Tuning a nanobody against a sterol-binding protein

Target, a sterol-binding protein from Actinomycetes: MTSTHEFFDDLARRGHDPLLGRVTADVRFDLVGSGETEHILVRIDHGDITVSAEDAPAQCVVSGDRALLDAIVDGGTSIMTALLRGELAVDGDPELLVLTQRLFPGRVAGSRSEQAARERRSP

Starting binder, a nanobody: QVQLVESGGGSVQAGGSLRLSCAASGNISSILILGWFRQAPGKEREGVAALLNSGTYTYYADSVKGRFTVSLDNAKNTVYLQMNSLKPEDTALYYCAALRRVSYSGGYTPNGYSYWGQGTQVTVSA

Backbone model:
């Protein structure tokens, strides 16, 4: 149970983002760490969002450490900042990541981890 | 192969401005990101600013936000770093760097920046 898993589970439950209404993309996130690499495939079809654990090919594959992805979804750093620092590897079309970056909170004071602690959600 | 050549470094009083240039040549299509790094004596190299090769997204280190601007001239394959309101703490050797695309078929390995220029010195006097 990680912040990244909670984030993508929540994204799948929302299922749609009207601000991505003109976006068609499939982006796979590969979480690297101890053990097997975990795959999270996000498909966007005119704002409709699906998420799966499939390791299928994607138009854009983004790979990074699990801890880095946790920080990104918690709002501690933006995904584009991590990419531009060279902390993520990208295969395929990185412009698809730019188009889908709004799915992530970015760098925000009062991040989800701060809010989660305040709500006593995480011990 | 990609070659990066910096220019525009020099000495300036605090509060002054400099513009650095980085001309890129060679296999430009392999470049994903162009960036500026700096290293002061006795310190680790740090990222300053970067942008996607398309020019559609930029990054700035917190210490330079609002003072530095990175930009790209596609016609000249040249990235610039406009440095305003310079402080003595900005004194460093500034490097241009490029991060290349990584083939998916070769498996995943995180890459740092693969191509580096020779560096250009910026010195800011109090």

The site centers on the target's helical residues Met80, Leu83, Leu84 and Arg85, the Gly86–Leu88 loop and the Ala89–Asp91 strand, with Pro94 nearby. The nanobody meets it with all three binding loops, CDR1, CDR2 and CDR3, and is numbered sequentially rather than by an antibody scheme. Every complex here is modeled, so the outcomes are predictions rather than measurements. Each trial mutates the parent, meaning the best design so far.

Problem: Does Tyr113→Asp in CDR3 strengthen the binder's hold on the target?

Solution: No, predicted binding gets weaker. Tyrosine hydrogen-bonds to the backbone of target Leu84 and rests against target Gly86. The variant cannot be placed reliably, perhaps because aspartate is too short to make that bond and lacks the ring.

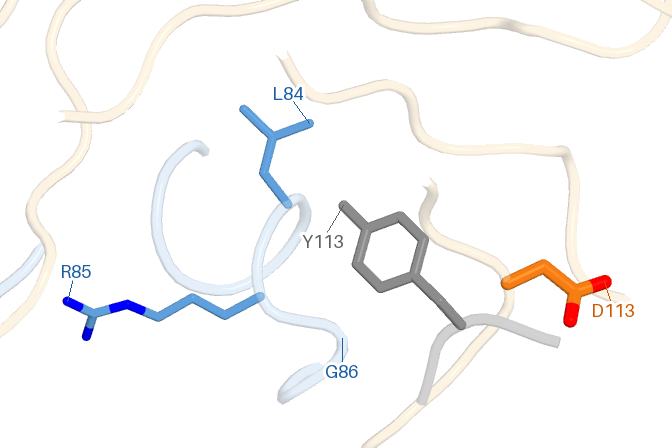
Tyr113→Asp near target Leu84, Arg85 and Gly86, with the old side chain gray, the new one orange and target residues blue. Here and below, any dashes link polar atoms that lie close in one sampled model; the text follows the consensus of the predictions, so the two can differ.

Problem: Is binding enhanced by Tyr108→Leu in CDR3?

Solution: No, it is predicted to be greatly diminished. Tyrosine lies against the target's strand residues Ser63 and Ala89, whereas leucine yields no dependable binding arrangement. This surface may need a broad, flat ring.

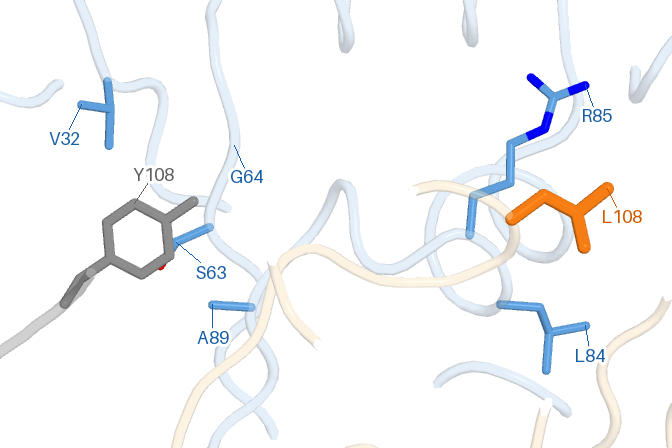
Tyr108→Leu laid onto the earlier pose, near target Val32, Ser63 and Ala89.

Problem: Does Leu51→Met + Thr56→Lys in CDR2 give the target a stronger partner?

Solution: No, a roughly equivalent one in the model, so the parent stays. Leu51 only grazes target Leu84, and methionine makes no lasting contact. Lysine leans against target Glu95, replacing threonine's hydrogen bond. The binder shifts, and its Tyr113 loses the bond to target Leu84. Opposite charges side by side do not guarantee a gain.

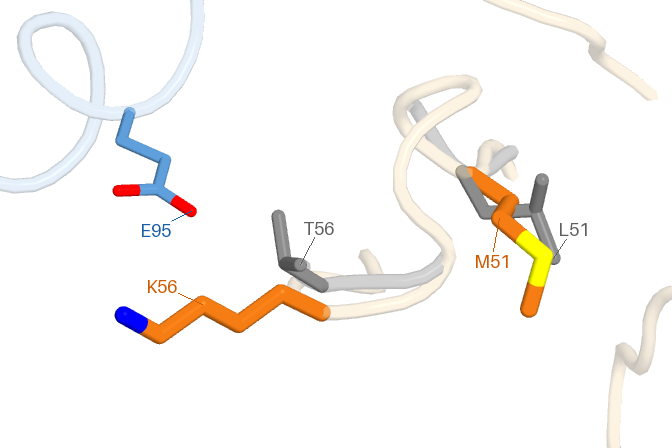
Leu51→Met + Thr56→Lys with target Glu95, the old binder laid onto the new pose.

Problem: Should Tyr57→Phe + Val102→Pro be considered a downgrade?

Solution: Yes, a predicted downgrade, with no trustworthy placement. In CDR2, Tyr57 covers target Met80 and Leu84 and hydrogen-bonds to target Gln101, which phenylalanine cannot do. In CDR3, Val102 brushes target Val90 and Asp91, and proline would constrain the backbone there. Either mutation could be responsible.

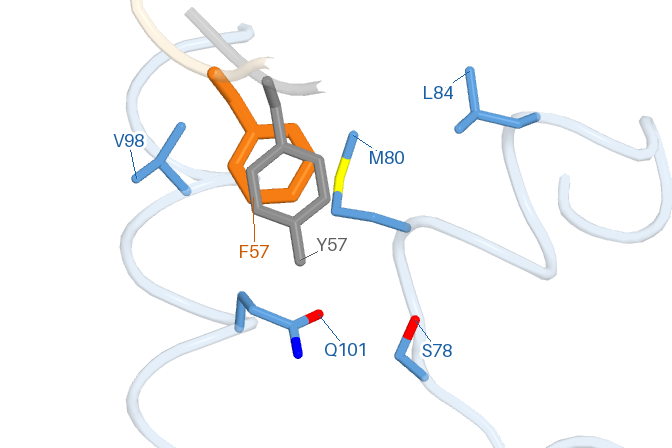
Tyr57→Phe near target Met80, Leu84 and Gln101.

Problem: Is Arg101→Phe in CDR3 a gain, a loss or a wash?

Solution: A predicted loss. Arginine hardly reaches target Gly92, yet replacing it leaves the binder's placement uncertain. So light a contact does not explain the result, though a rigid ring may fit poorly here.

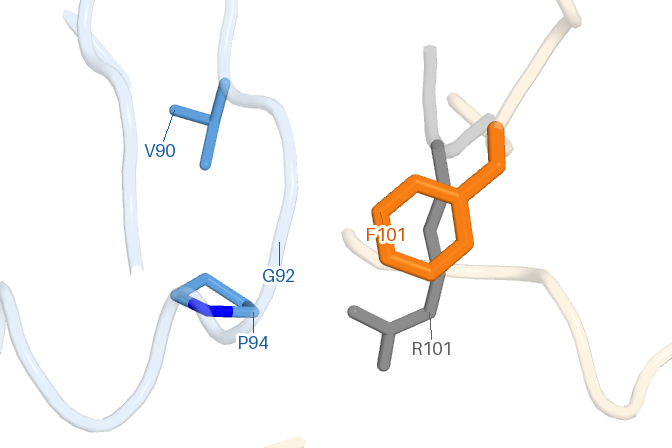
Arg101→Phe laid onto the earlier pose, near target Val90, Gly92 and Pro94.

Problem: Does Leu51→Tyr in CDR2 tighten the binder's grip?

Solution: No, predicted binding stays roughly where it was, and the parent is kept. Leucine's faint contact with target Leu84 disappears and tyrosine forms no stable replacement, suggesting that this side chain contributes little.

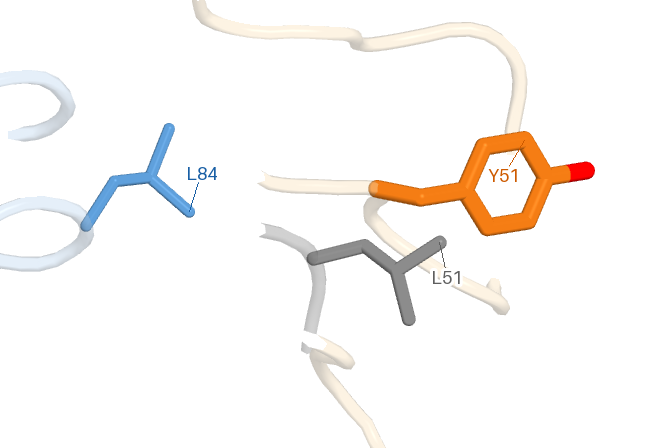
Leu51→Tyr near target Leu84.

Problem: Is binding enhanced in the CDR3 variant Leu99→Tyr?

Solution: Yes, greatly enhanced in the prediction, and this becomes the parent. Leucine only skims target Leu83 and Gly86. Tyrosine presses against Leu83 and hydrogen-bonds to the target backbone at Leu88 and Val90. As the binder shifts, its Val102 meets target Ala89 and pairs backbones with target Val90, while its Tyr104 bonds to target Thr37. A ring with a polar tip seems suited to a spot offering both hydrophobic surface and backbone partners.

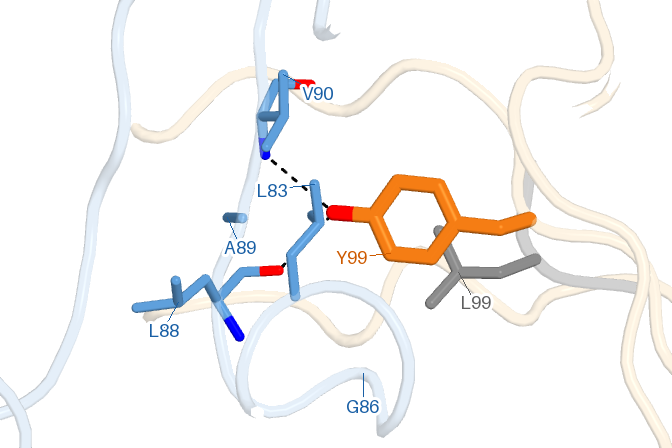
Leu99→Tyr with target Leu83, Gly86, Leu88 and Val90.

Problem: Does Gly112→Gln in CDR3 offer the target a stronger partner?

Solution: Yes, a stronger one by prediction, and it is carried forward. Glycine has no persistent contact. Glutamine lies against target Gly86 and Ala89, and its backbone hydrogen-bonds to that of Gly86. Binder Tyr99 and Tyr108 add packing, although Tyr104 leaves target Thr37 and Pro110 leaves target Ala89. The new side chain probably helps seat CDR3 on the target's loop.

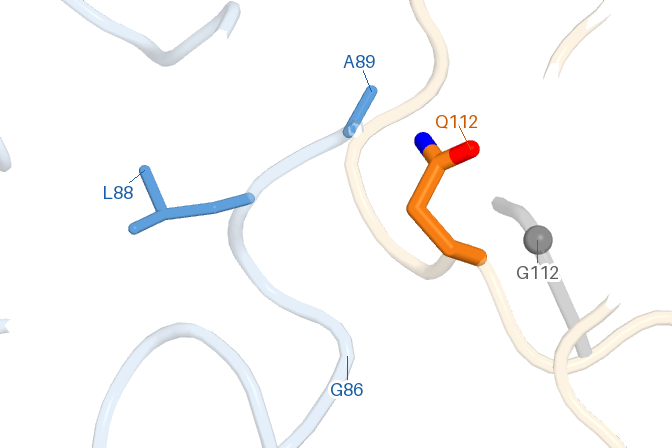
Gly112→Gln with target Gly86, Leu88 and Ala89.

Problem: Is Ile33→Val + Ser103→Lys a step down from the parent?

Solution: No, a predicted step up, and both mutations are kept. In CDR1, valine retains isoleucine's contact with target Leu84 but gives up Leu83. In CDR3, lysine just reaches target Asp91, where serine had no regular partner. Binder Leu32 gains target Val90, Tyr57 trades packing on target Leu84 for a bond to target Gln101, and Thr56 releases target Glu95. A better fit or charge attraction could help, but neither mutation can be credited alone.

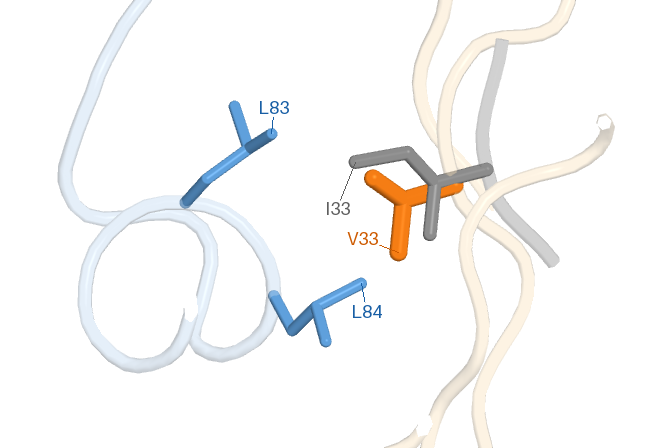
Ile33→Val with target Leu83 and Leu84.

Problem: Gain, loss or wash for Leu52→Ser + Tyr113→Phe?

Solution: A large predicted loss, and the complex no longer models convincingly. In CDR2, Leu52 lightly touches a mostly hydrophobic target patch including Met80, Leu84 and Val98, which small, polar serine would cover poorly. Phenylalanine lacks the hydroxyl that Tyr113 offers the backbone of target Leu84. This trial cannot separate the two effects.

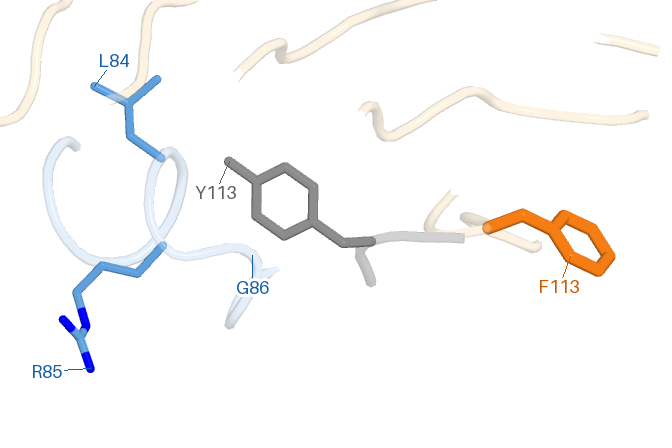
Tyr113→Phe laid onto the earlier pose, near target Leu84, Arg85 and Gly86.

Problem: Does Lys103→Arg in CDR3 strengthen the binder's hold?

Solution: No, computed binding is about the same, so lysine stays. Both positive side chains merely graze target Asp91, and neither forms a salt bridge with it.

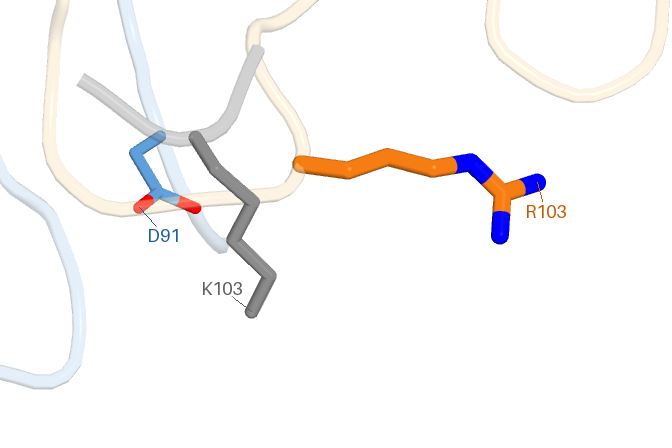
Lys103→Arg near target Asp91.

Problem: Is binding enhanced by Tyr99→Arg in CDR3?

Solution: No, sharply diminished in the model. Arginine reproduces the contacts tyrosine makes in this parent, bonding to the backbone of target Leu83 and Leu88 and resting on Gly86. Elsewhere, binder Thr56 and Tyr104 gain hydrogen bonds, but Leu32 and Ala50 lose packing and Val102 loses its backbone pairing with target Val90. Tyrosine's rigid, neutral ring may support its neighbors better than a flexible, charged chain.

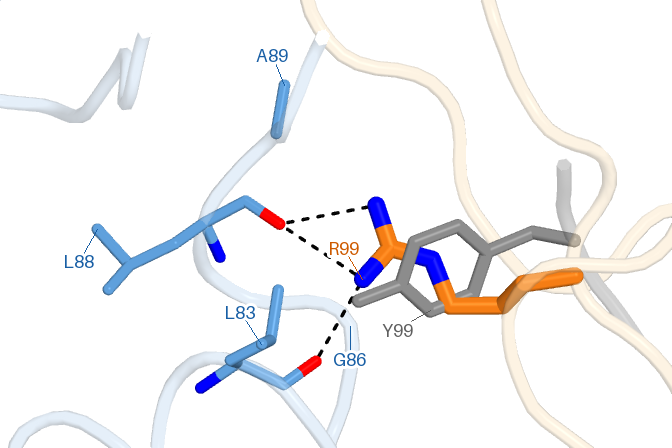
Tyr99→Arg with target Leu83, Gly86 and Leu88.

Problem: Does Arg101→Thr in CDR3 make a stronger partner for the target?

Solution: Yes, a stronger one in the model, and it becomes the parent. Arginine by now leans on target Pro94, while threonine fits against both Pro94 and Val90. Binder Tyr104 gains a bond from its backbone to target Asp91 and Gln112 reaches target Leu88, though CDR2 loses contacts with target Glu95 and Val98. Together with the phenylalanine result, this suggests a preference for a compact side chain.

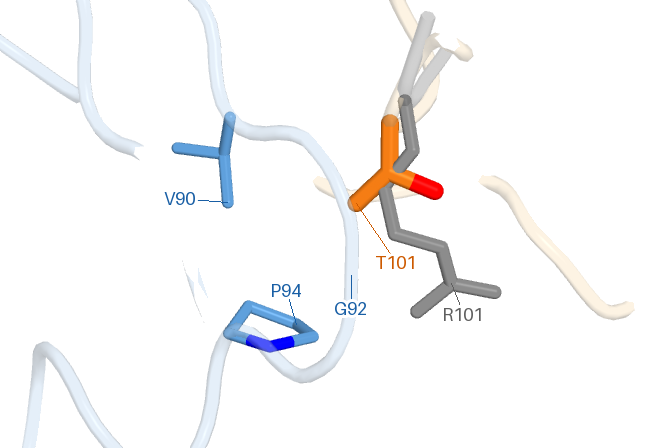
Arg101→Thr with target Val90, Gly92 and Pro94.

Problem: Should Leu51→Ile in CDR2 count as a downgrade?

Solution: No, it is predicted to be a lateral move, and leucine remains. Both residues scarcely touch target Leu84, and binder Leu52 loses its packing there without evident cost. Position 51 again looks tolerant.

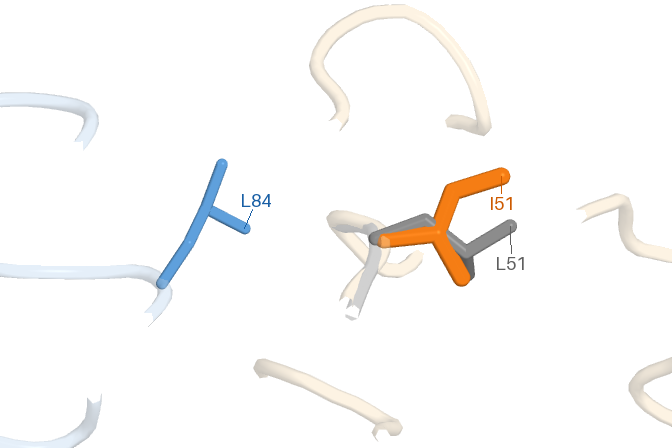
Leu51→Ile near target Leu84.

Problem: Is Tyr59→Phe in CDR2 a gain, a loss or a wash?

Solution: A computed loss. The ring still covers target Thr81 and Leu84, but the hydrogen bond and packing with target Arg85 vanish, as does binder Tyr104's bond to target Asp91. The hydroxyl appears to be what secures Arg85.

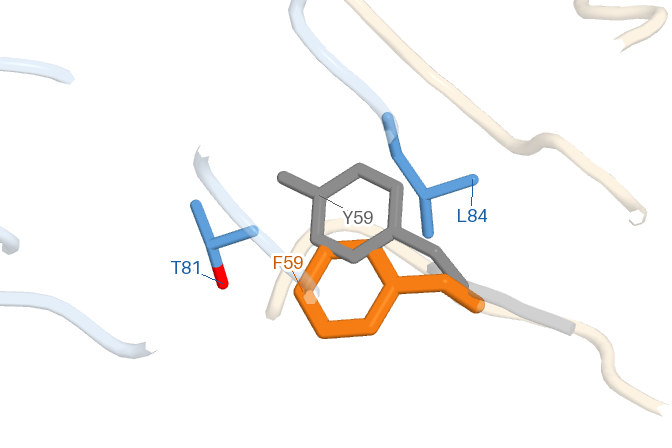
Tyr59→Phe with target Thr81 and Leu84, the old binder laid onto the new pose.

Problem: Does Tyr113→Phe alone strengthen the binder's hold?

Solution: No, predicted binding gets much weaker. Tyrosine bonds to the backbone of target Leu84 and lies against Arg85 and Gly86. With phenylalanine, the binder sits differently and this residue has no consistent target contact. The hydroxyl probably anchors the arrangement, and its removal could suffice to explain the earlier result with Leu52→Ser.

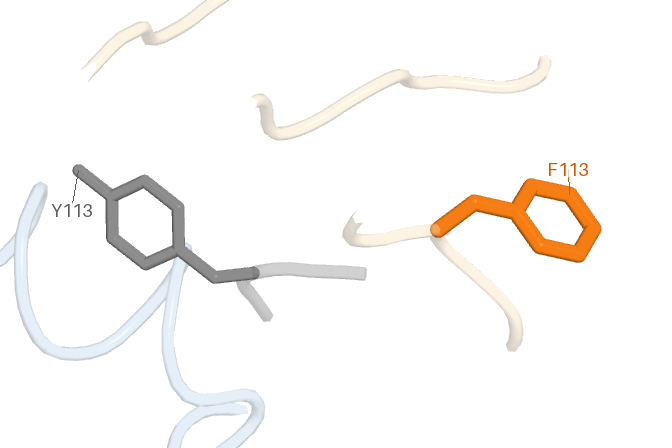
Tyr113→Phe, with the old binder laid onto the new pose.

Problem: Is binding enhanced by Val33→Glu in CDR1?

Solution: No, it is predicted to fall steeply, with no credible placement for the binder. Valine, like isoleucine before it, sits against target Leu84. Glutamate would likely bury a charge on that hydrophobic surface.

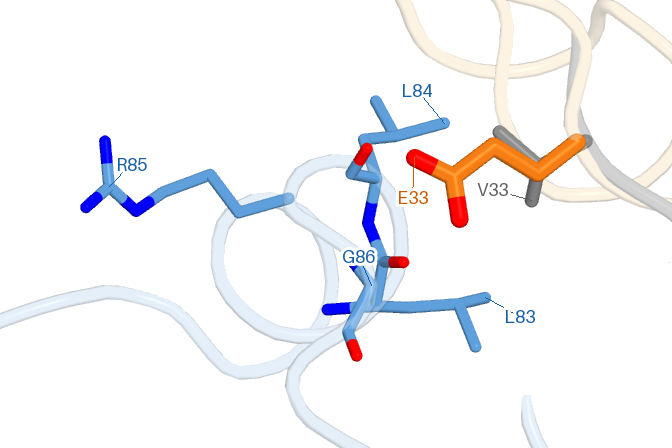
Val33→Glu laid onto the earlier pose, near target Leu83 and Leu84.

Problem: Does Gln112→Arg in CDR3 give the target a stronger partner?

Solution: No, a far weaker one by prediction. Arginine keeps glutamine's backbone bond with target Gly86 and its packing against Gly86, Leu88 and Ala89. However, binder Tyr108 loses target Val32 and Ser63, and Tyr104 loses its bond to target Asp91. The extra length or charge may disturb the rest of CDR3.

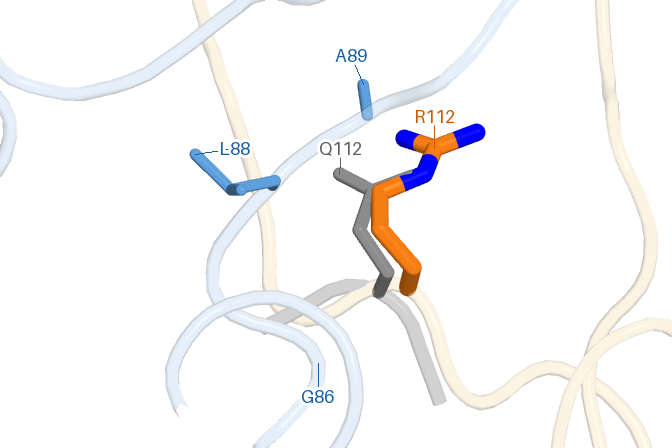
Gln112→Arg with target Gly86, Leu88 and Ala89.

The best design carries Ile33→Val + Leu99→Tyr + Arg101→Thr + Ser103→Lys + Gln112 in place of glycine. It is predicted to bind far better than the starting nanobody, with a confidently modeled interface.

Final binder: QVQLVESGGGSVQAGGSLRLSCAASGNISSILVLGWFRQAPGKEREGVAALLNSGTYTYYADSVKGRFTVSLDNAKNTVYLQMNSLKPEDTALYYCAAYRTVKYSGGYTPNQYSYWGQGTQVTVSA

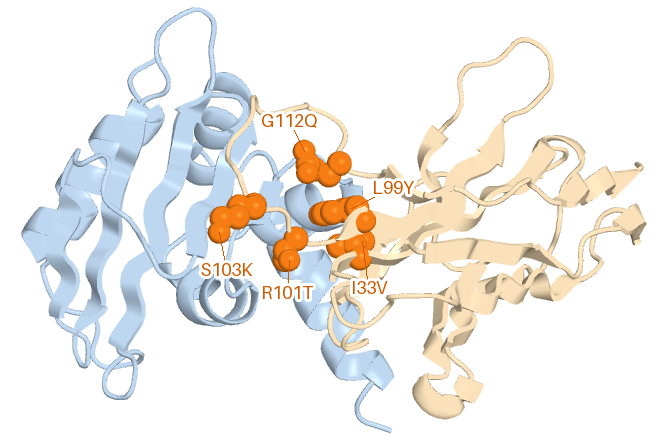
The whole final complex, with the target pale blue, the binder pale orange and side chains that differ from the start as orange spheres.

For this target, the predictions favor a binder that covers hydrophobic surface while hydrogen-bonding to exposed backbone. Tyrosines carry much of the interface: binder Tyr99 and Tyr113 bond to the backbone of target Leu83 and Leu84, Tyr59 holds target Arg85, and Tyr108 spreads over the target's strands. Tyr57 bonds to target Gln101, although its importance is never tested alone.

Around these, the models favor a small hydrophobic residue at binder position 33 against target Leu84, compact threonine at 101 against target Val90 and Pro94, and neutral glutamine at 112 along the Gly86 loop, with binder Val102 pairing backbones with target Val90. Position 51 tolerates several side chains, and 103 accepts lysine or arginine. The predictions argue against removing the hydroxyl at 59 or 113, swapping the ring at 108 for leucine, placing phenylalanine at 101, or introducing glutamate at 33, aspartate at 113 or arginine at 99 or 112. Those arginines show that a residue can keep its own contacts while its neighbors lose theirs.